Scientist: This site on VirK, a protein from Gammaproteobacteria, mixes aromatic side chains on its strands with charged and polar groups nearby. How does a small helical binder cover the greasy part while satisfying the rest?

The target sequence is MKTSKTLQMACVAALCSMAIAATAETTQTLDDILPYGRSLKTVESLVNALENGAIVNASVDLSACTRQDGGTASQTRGGLTVSPYRLQADGTLSFSDSHFTVSTRSGTPMPIMQFLRYSVKPEGAITVTSFIFSVPDYRLTSEVGFDCAINDGVSFHAAY

The starting 64-residue minibinder is SLEEMLKDPAGFKSRLKDNPEISMDLFKFNEKAGESFSLEAFLKEIGMTPEEFFQKFREWLISQ

Folding the sequences together gives this model.
């Protein structure tokens, strides 16, 4: 009786834990499995995918990067398709993104335009430079560089 | 020079389209000039939409 009740409670707890773990594992697996995109873990594989015409998406988490000015870590998270891009003769891959959004940092909603420049070195270092402009006067209010790396602040997936 | 190009608004749009780096120079001038210059008003004067201008800036960003 006690052993059976203990075993039942352990099985129920294990099933709930497995269901939670399966949900968490499924979420992590969806980020890495073939139907949703192939992880491009090296700059070589990233460049090869782009040069063979794959659609590549970047996932960005600037909180994993180091601000070059030593300021408070950015909480910016986002994604973009890597297009258009340039591959330089030294192997540097460059691409950019833009966001028209609203900042509430001042306590009043203020429209801003943000540009992010990505520079991916062949060795895997990634520099992200953020430019923020007020709208509609287009004053530069922030220019901040971030030191990231492939799989460390910026990661890539090929979509098929 | 940017100052010389600003004196010729009619020719400026074509020069910017051919030379994306001018977009960053114009942003810097707009910041430096304060209230004596309006980039928004200048773009309207030369017949360039903000979207066209931002595209040139992005072209410059990825050419670095």
């Amino acid at each position: 009786m006690k052993t059976s009740k203990t075993l039942q409670m352990a099985c129920v707890a294990a099933l709930c834990s497995m269901a939670i773990a399966a949900t968490a594992e499924t979420t992590q697996t969806l980020d890495d499995i073939l139907p949703y995109g192939r992880s491009l873990k090296t700059v070589e594989s990233l460049v090869n995918a782009l040069e063979n015409g794959a659609i590549v998406n970047a996932s960005v988490d600037l909180s994993a990067c180091t601000r070059q000015d030593g300021g408070t870590a950015s909480q910016t998270r986002g994604g973009l398709t890597v297009s258009p891009y340039r591959l330089q003769a030294d192997g540097t891959l460059s691409f950019s993104d833009s966001h028209f959004t609203v900042s509430t940092r001042s306590g009043t909603p203020m429209p801003i335009m943000q540009f992010l420049r990505y520079s991916v070195k062949p060795e895997g270092a990634i520099t992200v430079t953020s430019f923020i402009f007020s709208v509609p006067d287009y004053r530069l209010t922030s220019e901040v560089g971030f030191d990231c790396a492939i799989n460390d602040g910026v990661s890539f997936h090929a979509a098929y | 020079s940017l100052e010389e190009m600003l004196k010729d608004p009619a020719g400026f749009k074509s020069r910017l389209k051919d030379n994306p780096e001018i977009s960053m120079d114009l942003f810097k001038f707009n910041e430096k000039a304060g209230e004596s210059f309006s980039l928004e008003a200048f773009l309207k004067e030369i017949g360039m939409t903000p979207e066209e201008f931002f595209q040139k800036f992005r072209e410059w960003l990825i050419s670095q």

Colleague: It starts with Phe54, Phe57 and Leu61 against the target's Phe115, while its Asn30 hydrogen-bonds to the target loop from Asp137 to Arg139. All structures and binding effects here are computed, and none has been tested experimentally.

Scientist: In the first trial, what do M24Y and F27L do to binding?

Colleague: They strengthen predicted binding. The binder's Met24 only grazes the target's Phe131, whereas Tyr24 hydrogen-bonds to the target's Glu143. Leu27 takes over Phe27's packing against the target's Phe133. The new bond may help, though neither mutation is isolated. This becomes the parent sequence.

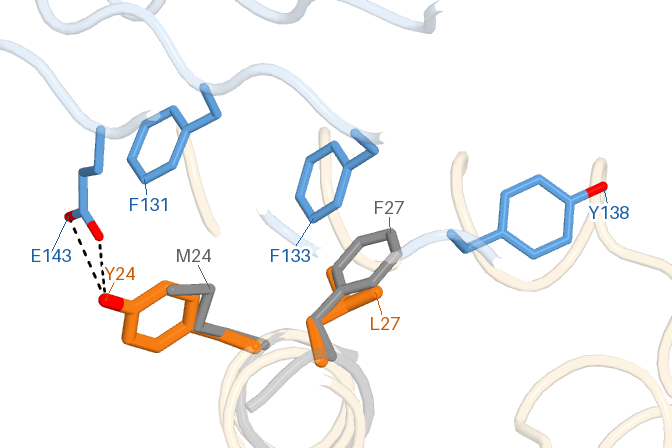
M24Y and F27L by target Phe131, Phe133, Tyr138 and Glu143, with old side chains gray, new ones orange and target residues blue. The close-ups each come from a single predicted structure, whose polar contacts are dashed; the description keeps to bonds found in a majority of the models.

Scientist: Relative to that parent, is a variant with Y24I, L27T and L61I tighter or looser?

Colleague: Far looser in the prediction, with no reliable bound arrangement. Isoleucine cannot make Tyr24's hydrogen bond, and branching near the backbone may spoil the fit of Leu27 on target Phe133 and Leu61 on target Phe115, Arg117 and Phe131.

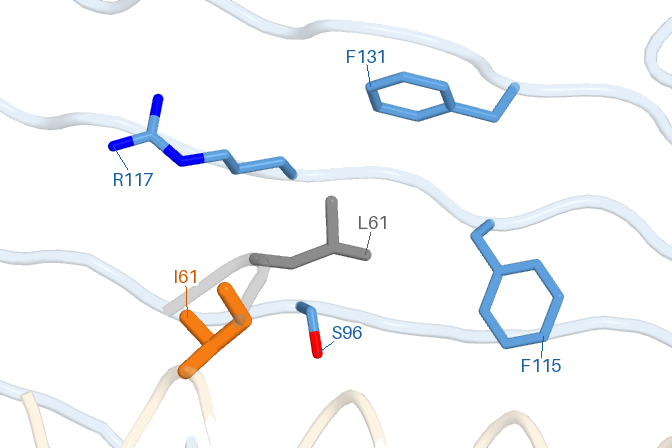
L61I, overlaid on the parent's pose, near target Ser96, Phe115, Arg117 and Phe131.

Scientist: Say whether N30Y hurts or helps.

Colleague: It is predicted to help, and joins the parent sequence. The binder's Asn30 makes several hydrogen bonds to the target loop. Tyr30 keeps those to Asp137's backbone and Arg139, and extends packing from Arg139 to Asp137 and Tyr138. The broader surface probably outweighs the lost bonds.

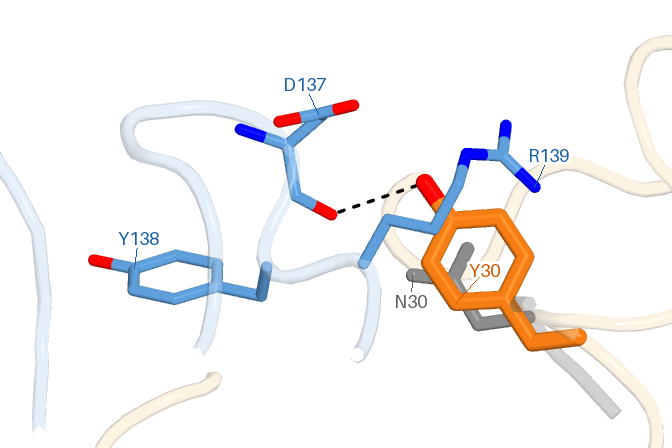
N30Y beside target Asp137, Tyr138 and Arg139.

Scientist: How would binding shift with Y30E and L61W?

Colleague: It would likely weaken sharply; no dependable complex emerges. Glutamate replaces the binder's ring with a negative charge near target Asp137, and tryptophan may crowd Leu61's place by target Phe115 and Phe131. Either could be responsible.

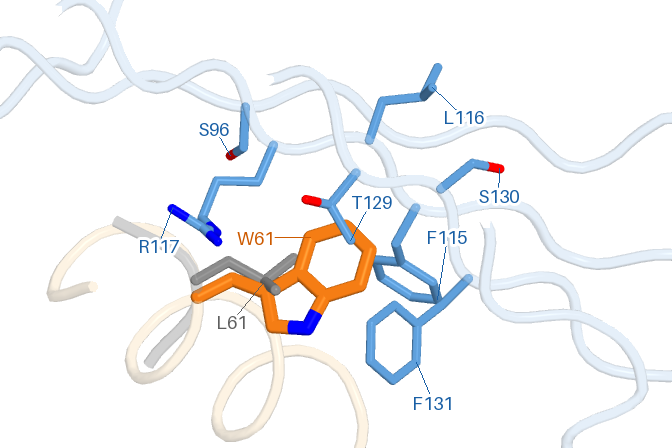
L61W among target Ser96, Phe115, Arg117 and Phe131.

Scientist: Do Y30N and P50I enhance binding?

Colleague: No, they reduce predicted binding. Asn30 regains its hydrogen bonds but covers less of the target loop, while Ile50 rests on target Tyr138 as Pro50 does. Losing the ring is a plausible cause, though Ile50 may contribute.

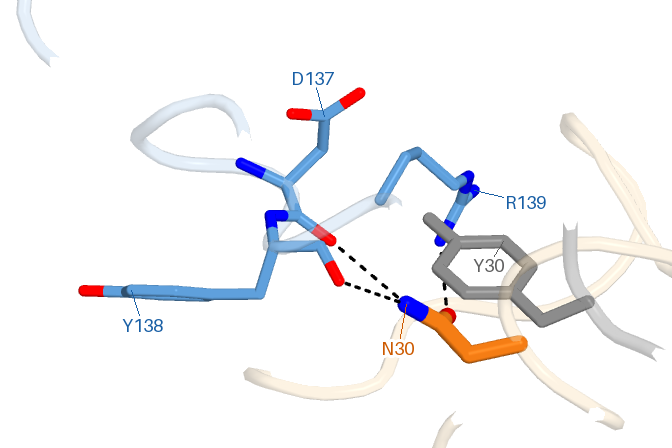
Y30N near target Asp137, Tyr138 and Arg139.

Scientist: What do Y30N and R58N do together?

Colleague: They greatly weaken modelled binding. The binder's Arg58 hydrogen-bonds to target Ser96 and Ser98 and lies against Asp97; the shorter Asn58 keeps just a bond to Ser96. With the ring at 30 also gone, two patches thin out at once.

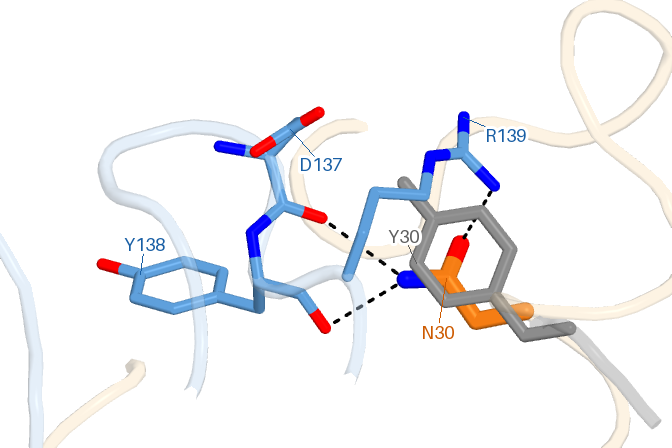
Y30N with target loop residues Asp137 to Arg139.

Scientist: Is a variant with Y24I, L39K and R58M tighter or looser?

Colleague: Much looser by prediction, without a trustworthy placement. The replacements cannot reproduce Tyr24's bond to target Glu143 or Arg58's bonds to the target serines, and lysine adds charge where the binder's Leu39 skims the target loop. Their effects can't be separated.

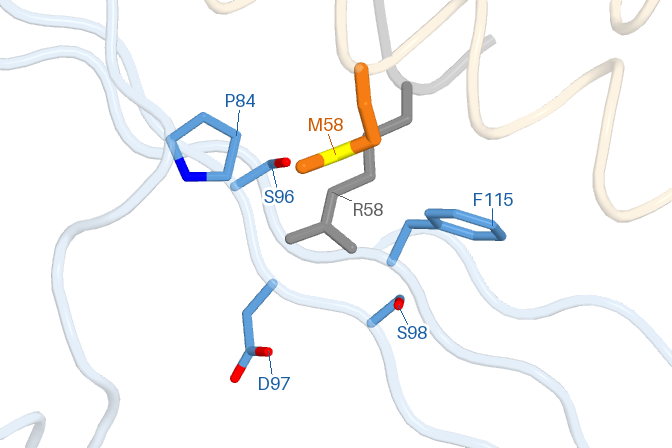
R58M, overlaid on the parent's pose, near target Ser96, Asp97 and Ser98.

Scientist: Would F54Y with R58N hurt or help?

Colleague: The pair is expected to hurt badly. The binder's Phe54 packs against target Met113, Phe115, Phe133 and Tyr138. Tyr54 gains a hydrogen bond to Tyr138's backbone but loses Met113, and Asn58 again bonds only to target Ser96. A hydroxyl may suit this greasy spot poorly.

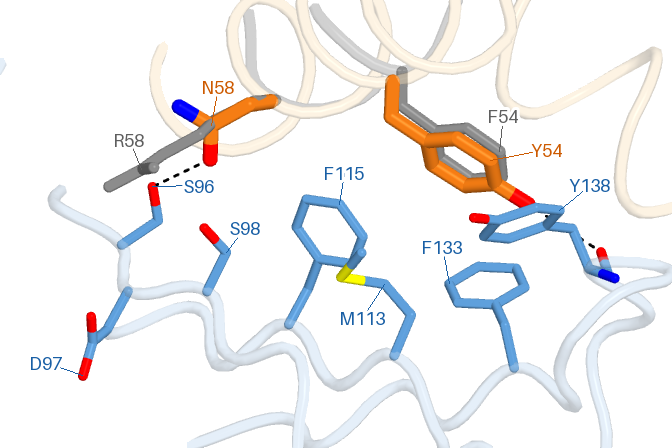
F54Y and R58N by target Ser96, Met113, Phe115, Phe133 and Tyr138.

Scientist: How would binding shift with I62F?

Colleague: It would likely weaken. The binder's Ile62 sits on target Phe95 and Ser96, but Phe62 lies against Pro84, Tyr85 and Arg86 instead, and the binder's Arg58 loses its hold on Ser96. The ring seems too large for the original position.

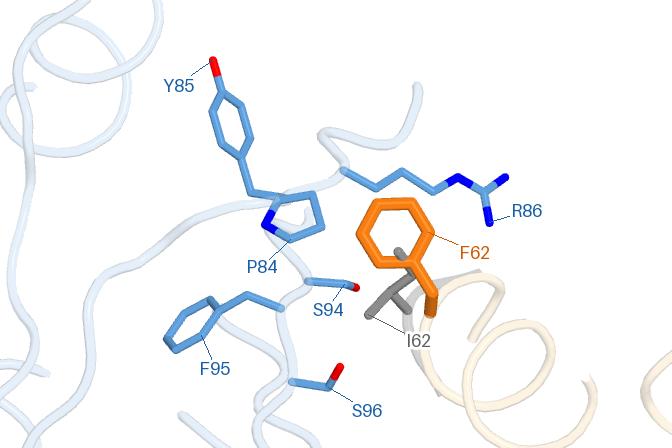
I62F near target Pro84, Tyr85, Arg86, Phe95 and Ser96.

Scientist: Do Y30N and E31A enhance binding?

Colleague: No, predicted binding is about unchanged, so the parent stays. Asn30 bonds to the backbone of target Asp137 and Tyr138, and Ala31 touches target Leu140 as Glu31 does. The binder's Lys28 loses its salt bridge to target Glu143. Alanine may suit the leucine well enough to offset the missing ring.

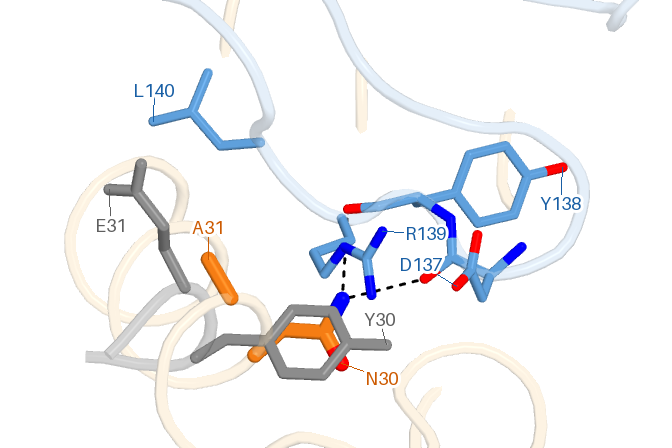
Y30N and E31A along target Asp137 to Leu140.

Scientist: What does S63K do?

Colleague: It strongly weakens predicted binding. The binder's Ser63 only brushes target Arg86 and Gln88, and Lys63 brushes Arg86. Repulsion between positive charges is possible, but such light contacts don't explain the size of the loss.

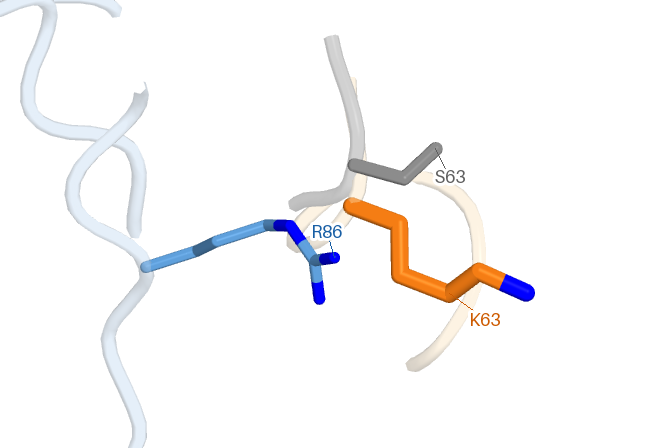
S63K near target Arg86.

Scientist: Is a variant with S14E, E31A and R58N tighter or looser?

Colleague: Tighter, as modelled, and all three enter the parent sequence. The binder's position 14 has no persistent target contact before or after. Ala31 stays on target Leu140, Asn58 keeps one bond to target Ser96, and Lys28's salt bridge goes. These contacts don't explain the gain, but Arg58 is evidently dispensable in this combination.

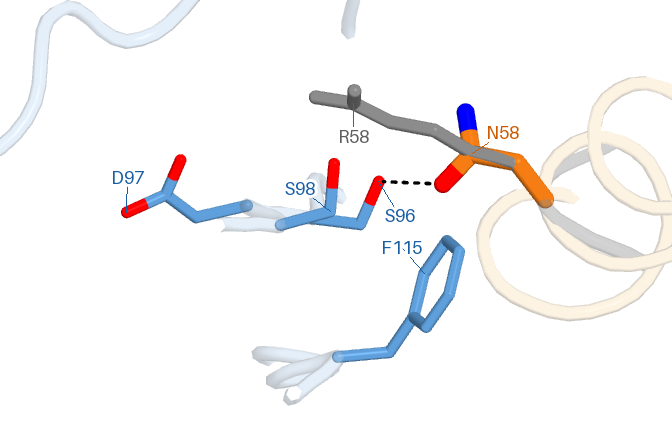
R58N beside target Ser96, Asp97, Ser98 and Phe115.

Scientist: Say whether F54V hurts or helps.

Colleague: It hurts severely in the prediction, leaving no credible pose. Valine is hydrophobic but probably too small to span target Met113, Phe115, Phe133 and Tyr138 as the binder's phenylalanine does.

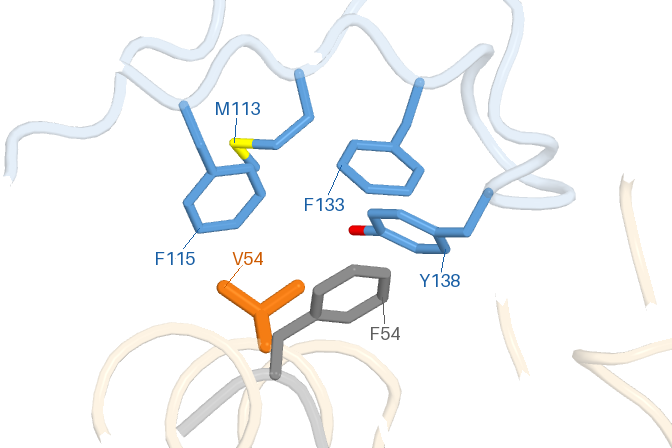
F54V among target Met113, Phe115, Phe133 and Tyr138.

Scientist: How would binding shift with L39V?

Colleague: It would probably drop steeply. The binder's Leu39 lightly touches target Asp137 and Tyr138, Val39 only Asp137, and the binder's Gln64 comes off target Arg117. That hardly accounts for it; perhaps leucine supports the binder's own fold.

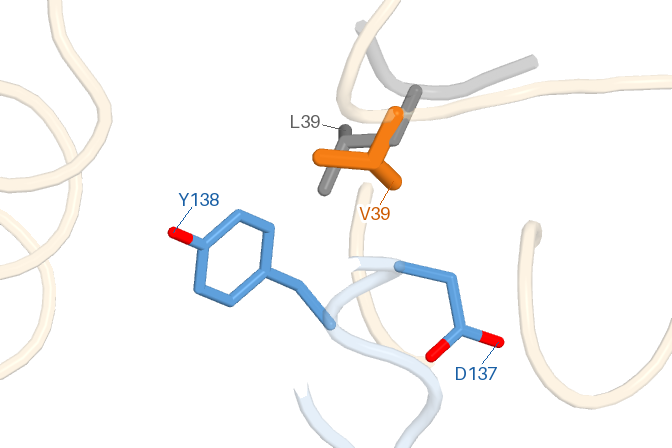
L39V near target Asp137 and Tyr138.

Scientist: Do L27I, P50E and Q64L enhance binding?

Colleague: No, computed binding falls. Ile27 adds target Leu140 to the Phe133 contact, and Leu64's backbone bonds to target Ser94 and Arg117 as well as Gln88. However, Glu50 puts a charge where Pro50 meets target Tyr138, and the binder's Tyr24 leaves target Phe131. Those costs may outweigh the added contacts.

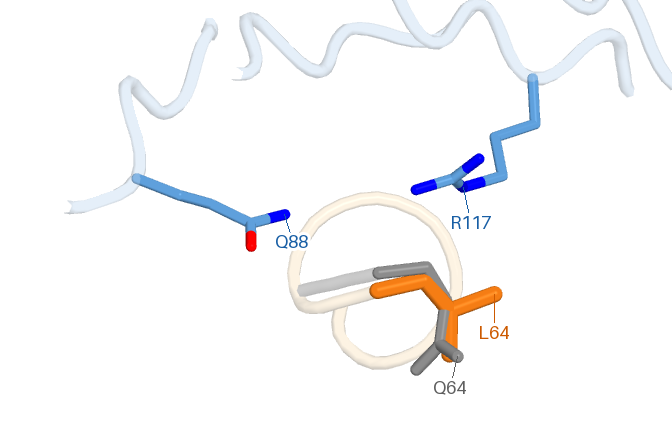
Q64L beside target Gln88 and Arg117.

Scientist: What do Y30L, F54Y and S63G do?

Colleague: They weaken predicted binding drastically, and no convincing complex forms. Leucine lacks Tyr30's ring and hydroxyl for the target loop, Tyr54 brings a polar group toward target Met113 and Phe115, and glycine may loosen the end of the binder's helix. The blame can't be apportioned.

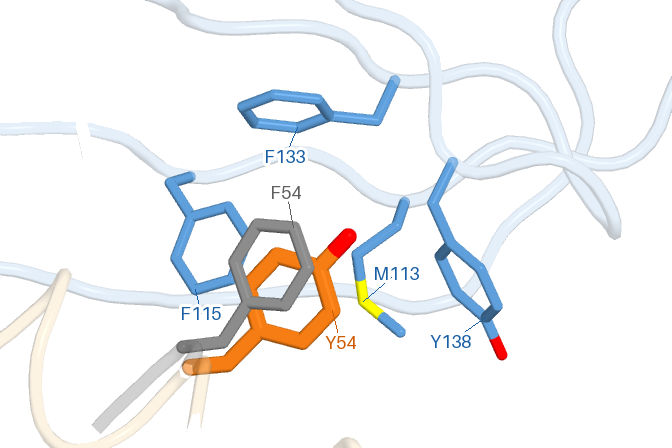
F54Y by target Met113, Phe115, Phe133 and Tyr138.

Scientist: Which design is best overall?

Colleague: The one carrying S14E, M24Y, F27L, N30Y, E31A and R58N. It is predicted to bind far better than the start, with a confidently modelled interface.

Its sequence is SLEEMLKDPAGFKERLKDNPEISYDLLKFYAKAGESFSLEAFLKEIGMTPEEFFQKFNEWLISQ

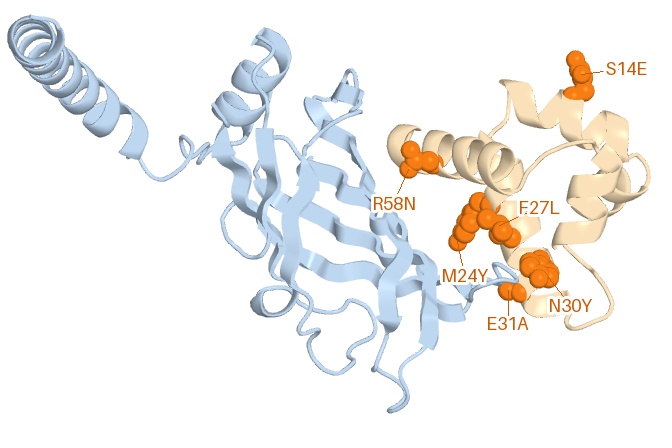
The final complex, with the target pale blue, the binder pale orange and side chains that differ from the start as orange spheres.

Scientist: So what does this target want from a binder?

Colleague: The predictions favor a hydrophobic center, with the binder's Leu27, Phe54, Phe57, Trp60 and Leu61 covering the target's Met113, Phe115, Phe131 and Phe133, and Ile62 on its Phe95 and Ser96. Around that, they favor side chains that both pack and hydrogen-bond: Tyr30 on the target's Asp137 to Arg139 and, less certainly, Tyr24 at its Glu143. The best design also has a small Ala31 against target Leu140 and a polar Asn58 at target Ser96, though neither is tested alone.

They argue against shrinking the binder's Phe54 or Leu39, or placing a bulky ring at 62 or lysine at 63. Tyrosine at 54 and replacements for Leu61 also look unfavorable, but only in combination with other mutations.